# Reshaping an antibody against Cardinium RelA

The binder covers a mostly helical surface, where hydrophobic side chains lie among lysines, glutamines and a glutamate. This surface belongs to the bifunctional (p)ppGpp synthase/hydrolase RelA from Cardinium, possibly represented here by a single domain.

Target sequence: MCYQYRDIRVVQVKLADRLHNMRTLSARKPADQQRIAKETLTFYIPWGKSHKAPPQWLAEMQRICEGIIVKQL

Starting antibody Fv: VH: QVQLVQSGAEVKKPGSSVKVSCKTSGGTDDNYIINWVRQAPGQGPEWMGRVITTFGFTNYAQKFQGRITITADKSTSTAYMELSSLTSEDTAIYYCARLEIEIGRIALAYWGQGTLVTVSS VL: QSVLTQPPSASGTPGQRVTISCSGSSSNSRRTLVNWYQHLPGTAPKLLMSSNNRRPSGVPARFSGSKSGTSASLAISGLRSEDEADYYCASFYSIFTPVVFGGGTKLTVL

Numbering runs sequentially along each chain. Every structure and outcome here reflects a computed view of the interface, not a laboratory measurement. Each variant is made from and compared with the reference, the best design so far, initially the starting antibody.

## Heavy T54→V

In which direction does heavy T54→V push binding? Nowhere; predicted binding stays about level, and the reference stands.

In CDR-H2, threonine hydrogen-bonds to the backbone of target T42 and rests against target F43 and P46. Valine, lacking a hydroxyl, keeps only the F43 contact, and light L33 leaves target L73. New hydrogen bonding from heavy N31 to target T42 may compensate.

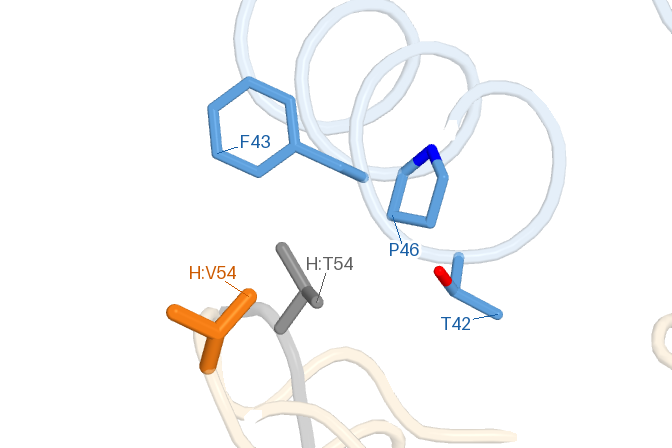
Heavy T54→V, with the old side chain gray, the new one orange, and target T42, F43 and P46 blue. The close-ups each come from a single predicted structure, whose polar contacts are dashed; only those that persist from model to model count as bonds in the text.

## Heavy I106→D

How would heavy I106→D change the interaction? It is predicted to weaken it greatly, and is dropped.

This CDR-H3 isoleucine has no consistent target contact, and the aspartate variant cannot be placed reliably, so contacts offer no explanation. A charge may be costly in hydrophobic surroundings, or may unsettle the loop.

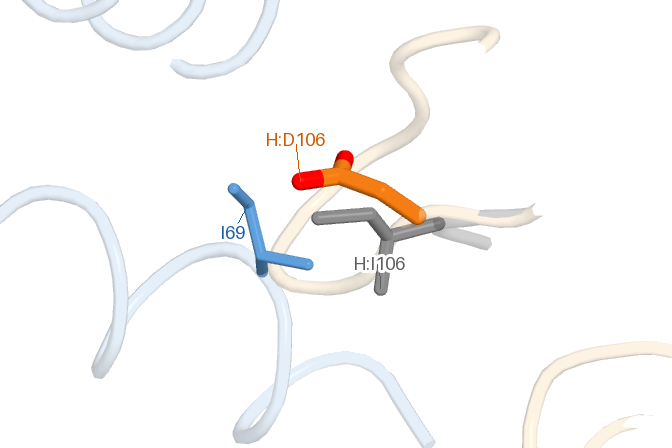
Heavy I106→D, overlaid on the earlier design's pose, with target I69.

## Heavy I101→T and light S94→R

What is the expected outcome of heavy I101→T with light S94→R? Binding is likely impaired relative to the reference, which stays.

Heavy I101 in CDR-H3 lies against target L41 and I69, while light S94 in CDR-L3 hydrogen-bonds to target Q62 and E66. The variant's placement is uncertain. Smaller, polar threonine may suit the hydrophobic patch poorly, but the two changes cannot be separated here.

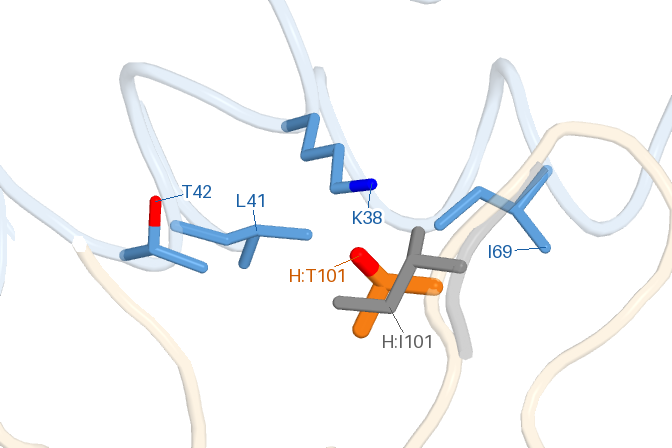
Heavy I101→T with target K38, L41, T42 and I69.

## Heavy T54→S

Would heavy T54→S strengthen the binder's grip? Yes, predicted binding improves, and this variant becomes the reference.

Serine keeps the hydrogen bond to the target T42 backbone and the contact with target F43, but no longer meets target P46. The contacts alone do not explain the gain. Since valine brings no benefit, a hydroxyl without a neighbouring methyl branch may fit more comfortably.

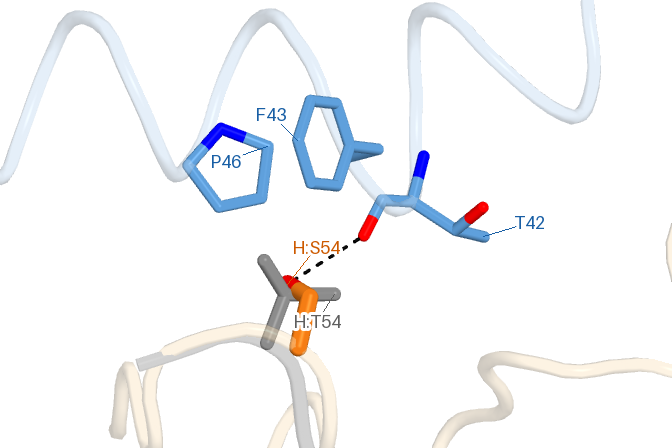
Heavy T54→S with target T42, F43 and P46.

## Heavy F57→D and light S94→R

Would heavy F57→D with light S94→R hurt how the binder sticks? No, the pair is predicted to help, and both changes join heavy S54 in the reference.

In CDR-H2, aspartate replaces phenylalanine's packing against target K49 with a salt bridge. Light R94 trades serine's hydrogen bonds for a salt bridge to target E66. Light I95 also gains packing and a backbone hydrogen bond with that glutamate, while light F96 leaves target K49. Matching opposite charges plausibly helps, though neither change earns the credit alone.

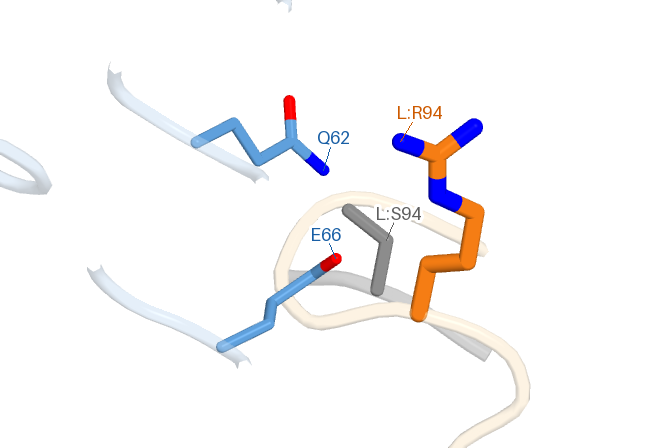
Light S94→R with target Q62 and E66.

## Light T32→S

In which direction does light T32→S push binding? Modelled binding stays put, as does the reference.

Neither residue steadily touches the target from this CDR-L1 position, so removing a methyl group probably matters little.

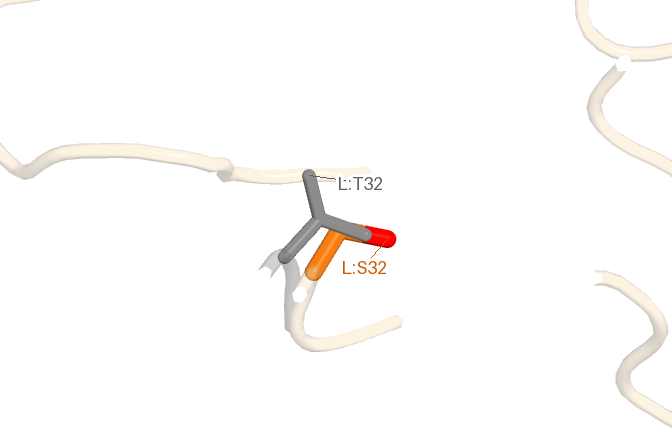
Light T32→S, with no target residue close enough to draw.

## Heavy D57→G

How would heavy D57→G change the interaction? It is expected to weaken it, so aspartate stays.

Glycine loses the salt bridge to target K49, and light F96 slips off target I45. This single change supports a role for the charge pair, although glycine's flexibility could also contribute.

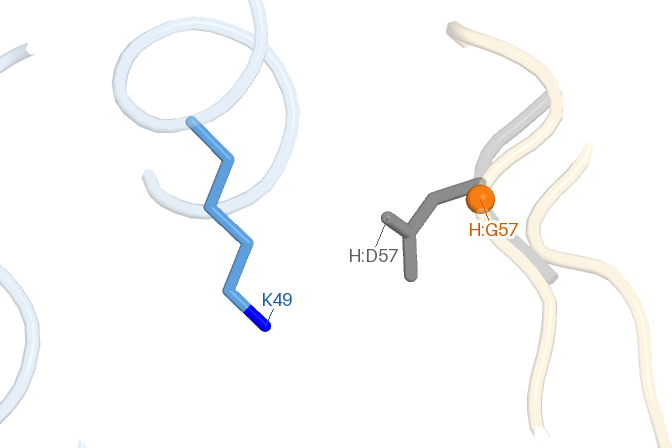
Heavy D57→G with target K49.

## Heavy S54→T and light I95→S

What outcome is expected from heavy S54→T with light I95→S? Binding is likely much impaired, and neither change is kept.

Heavy T54 retains contact with target F43 but loses serine's bond to the target T42 backbone. In CDR-L3, light S95 keeps its backbone hydrogen bond to target E66 but loses isoleucine's packing against target L41 and E66. Light F96 shifts from target I45 and Q62 to E66 and I69. Undoing a favorable change while removing hydrophobic bulk may compound the damage.

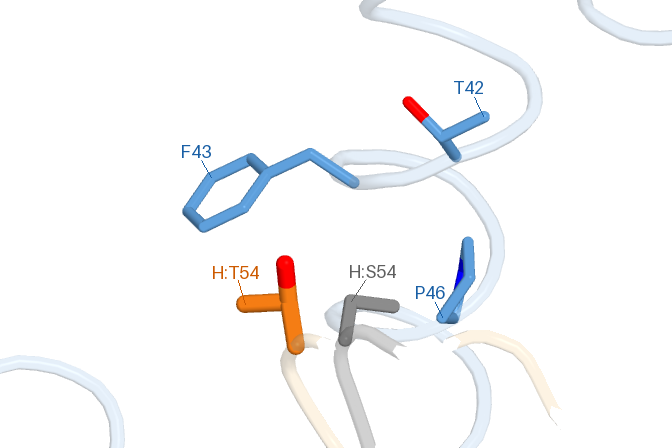
Heavy S54→T with target T42, F43 and P46.

## Light Y93→L

Would light Y93→L strengthen the grip? No, predicted binding stays roughly where it was, and tyrosine remains.

Although its CDR-L3 neighbours engage the target, neither side chain here makes a lasting contact, which may explain the tolerance.

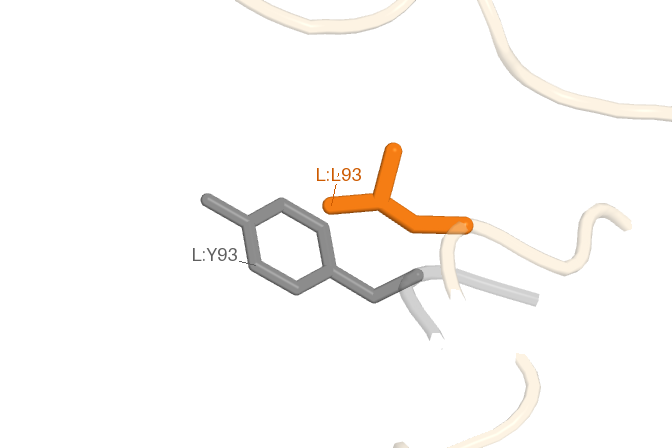
Light Y93→L, with no target residue near enough to show.

## Heavy F55→A and light R94→S

Would heavy F55→A with light R94→S hurt binding? Yes, the pair is predicted to hurt, and is discarded.

Heavy F55 in CDR-H2 nestles against target F43, P46 and W47, whereas alanine reaches only the proline. Light S94 exchanges the salt bridge for hydrogen bonds to target Q62 and E66. Lost aromatic packing and lost charge pairing could both matter.

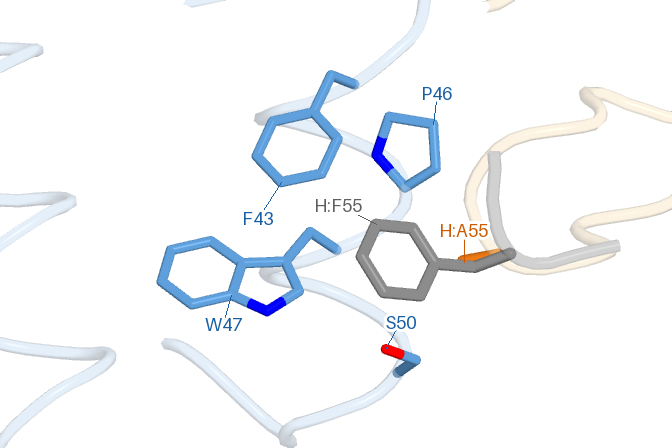
Heavy F55→A with target F43, P46, W47 and S50.

## Light R54→N

In which direction does light R54→N push binding? Neither way appreciably, according to the prediction, so the reference holds.

This CDR-L2 position has no stable target contact before or after, suggesting that its charge contributes little.

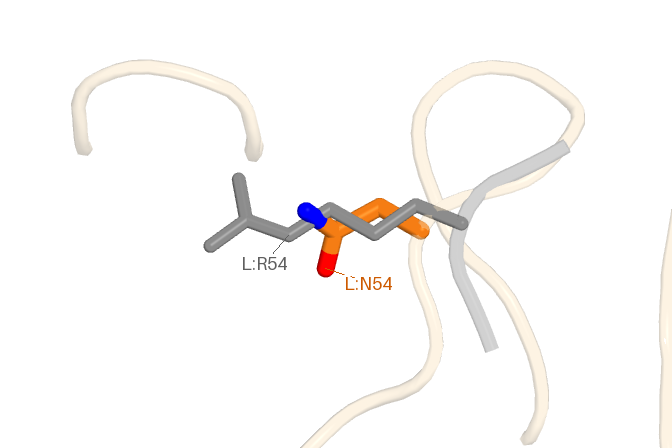
Light R54→N, with no target residue within drawing range.

## Heavy E102→D and light R94→S

How would heavy E102→D with light R94→S change the interaction? The computed interaction weakens, and both are set aside.

In CDR-H3, glutamate lies against target Q34, while the shorter aspartate hydrogen-bonds to it. Light S94 offers target E66 a hydrogen bond in place of a salt bridge. Losing that charge pair is a plausible cause, but the heavy-chain change may share responsibility.

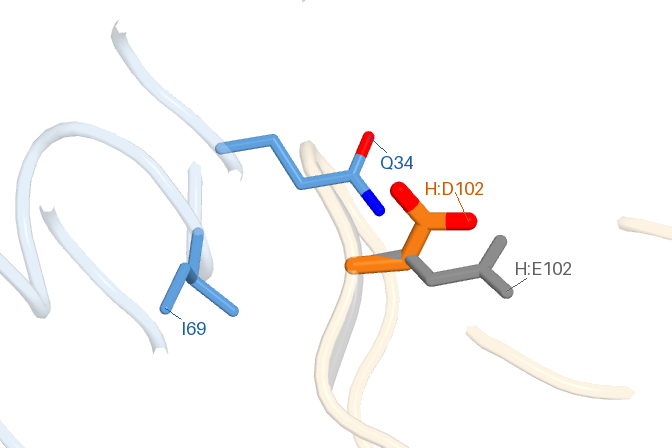
Heavy E102→D with target Q34 and I69.

## Heavy F55→P and light R94→S

What is the expected outcome of heavy F55→P with light R94→S? Binding is likely far weaker than in the reference, which is retained.

Proline touches target P46 but abandons target F43 and W47, and light S94 again replaces the salt bridge with hydrogen bonds. Heavy S54 also loses its hold on target T42 and F43. Because the alanine variant carries the same light-chain change and suffers less, proline's constrained backbone may additionally distort CDR-H2.

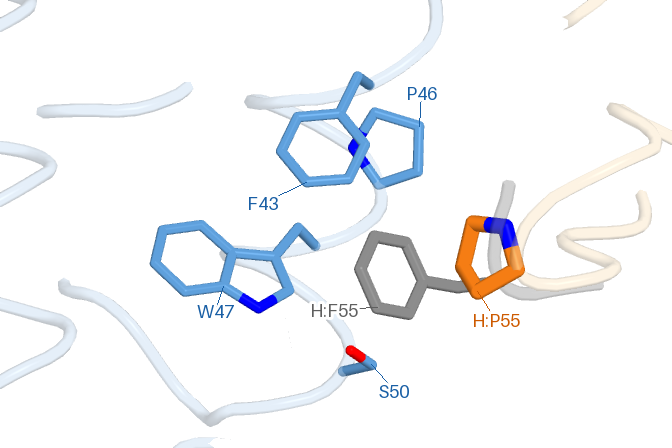
Heavy F55→P with target F43, P46, W47 and S50.

## Light R31→N and light I95→Y

Would light R31→N with light I95→Y strengthen the grip? No, the modelled grip weakens, and neither is carried forward.

In CDR-L1, asparagine just grazes target V70, where arginine has no regular contact. Light Y95 preserves the backbone bond to target E66, but its packing moves from target L41 and E66 to Q62. Light F96 loses target I45 and Q62. The larger ring may crowd CDR-L3, though its effect is not isolated.

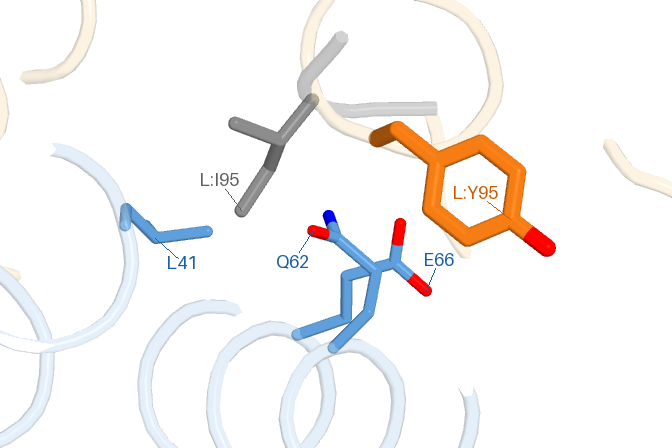
Light I95→Y with target L41, Q62 and E66.

## Heavy G104→W and heavy I106→V

Would heavy G104→W with heavy I106→V hurt binding? No, little effect is predicted, and the reference is unchanged.

In CDR-H3, tryptophan preserves glycine's backbone-to-backbone hydrogen bond with target I69 and adds packing against target V70 and K71. Valine touches target I69, as heavy I106 does in the current reference. The contacts leave unexplained why the added packing brings no gain.

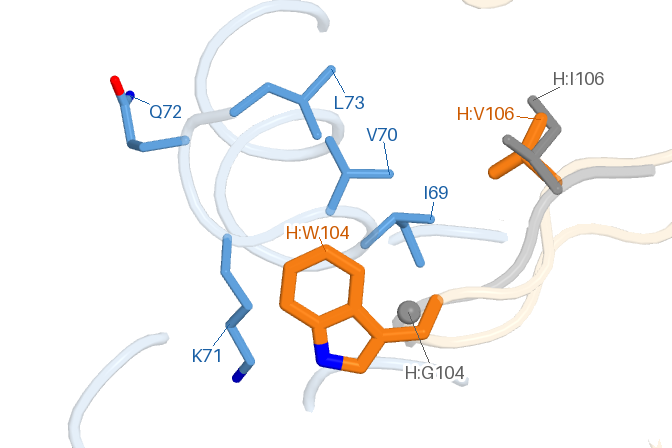
Heavy G104→W and I106→V with target I69, V70, K71, Q72 and L73.

## What this target wants from a binder

The best design carries heavy T54→S, heavy F57→D and light S94→R. It is predicted to bind far better than the start, with a confidently modelled interface.

Final design: VH: QVQLVQSGAEVKKPGSSVKVSCKTSGGTDDNYIINWVRQAPGQGPEWMGRVITSFGDTNYAQKFQGRITITADKSTSTAYMELSSLTSEDTAIYYCARLEIEIGRIALAYWGQGTLVTVSS VL: QSVLTQPPSASGTPGQRVTISCSGSSSNSRRTLVNWYQHLPGTAPKLLMSSNNRRPSGVPARFSGSKSGTSASLAISGLRSEDEADYYCASFYRIFTPVVFGGGTKLTVL

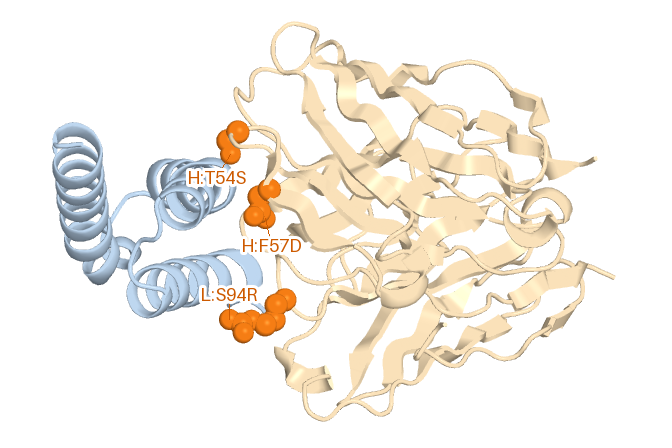
The final complex, with the target pale blue, the binder pale orange and side chains that differ from the start as orange spheres.

The predictions favor hydrophobic packing accompanied by complementary charges. Aromatic heavy F55 covers target F43, P46 and W47, while heavy I101, light I95 and light F96 gather on target L41. Acidic heavy D57 meets target K49, and basic light R94 meets target E66. Small, hydroxyl-bearing heavy S54 suits the target T42 backbone. Heavy D29 also pairs with target K38, though its importance is untested.

The predictions disfavor aspartate at heavy 106 and glycine at heavy 57. Paired changes also suggest avoiding alanine and especially proline at heavy 55, threonine at heavy 101, serine at light 94, and serine or tyrosine at light 95. The changes tried at light 32, 54 and 93, which make no steady target contact, are tolerated but offer no predicted gain.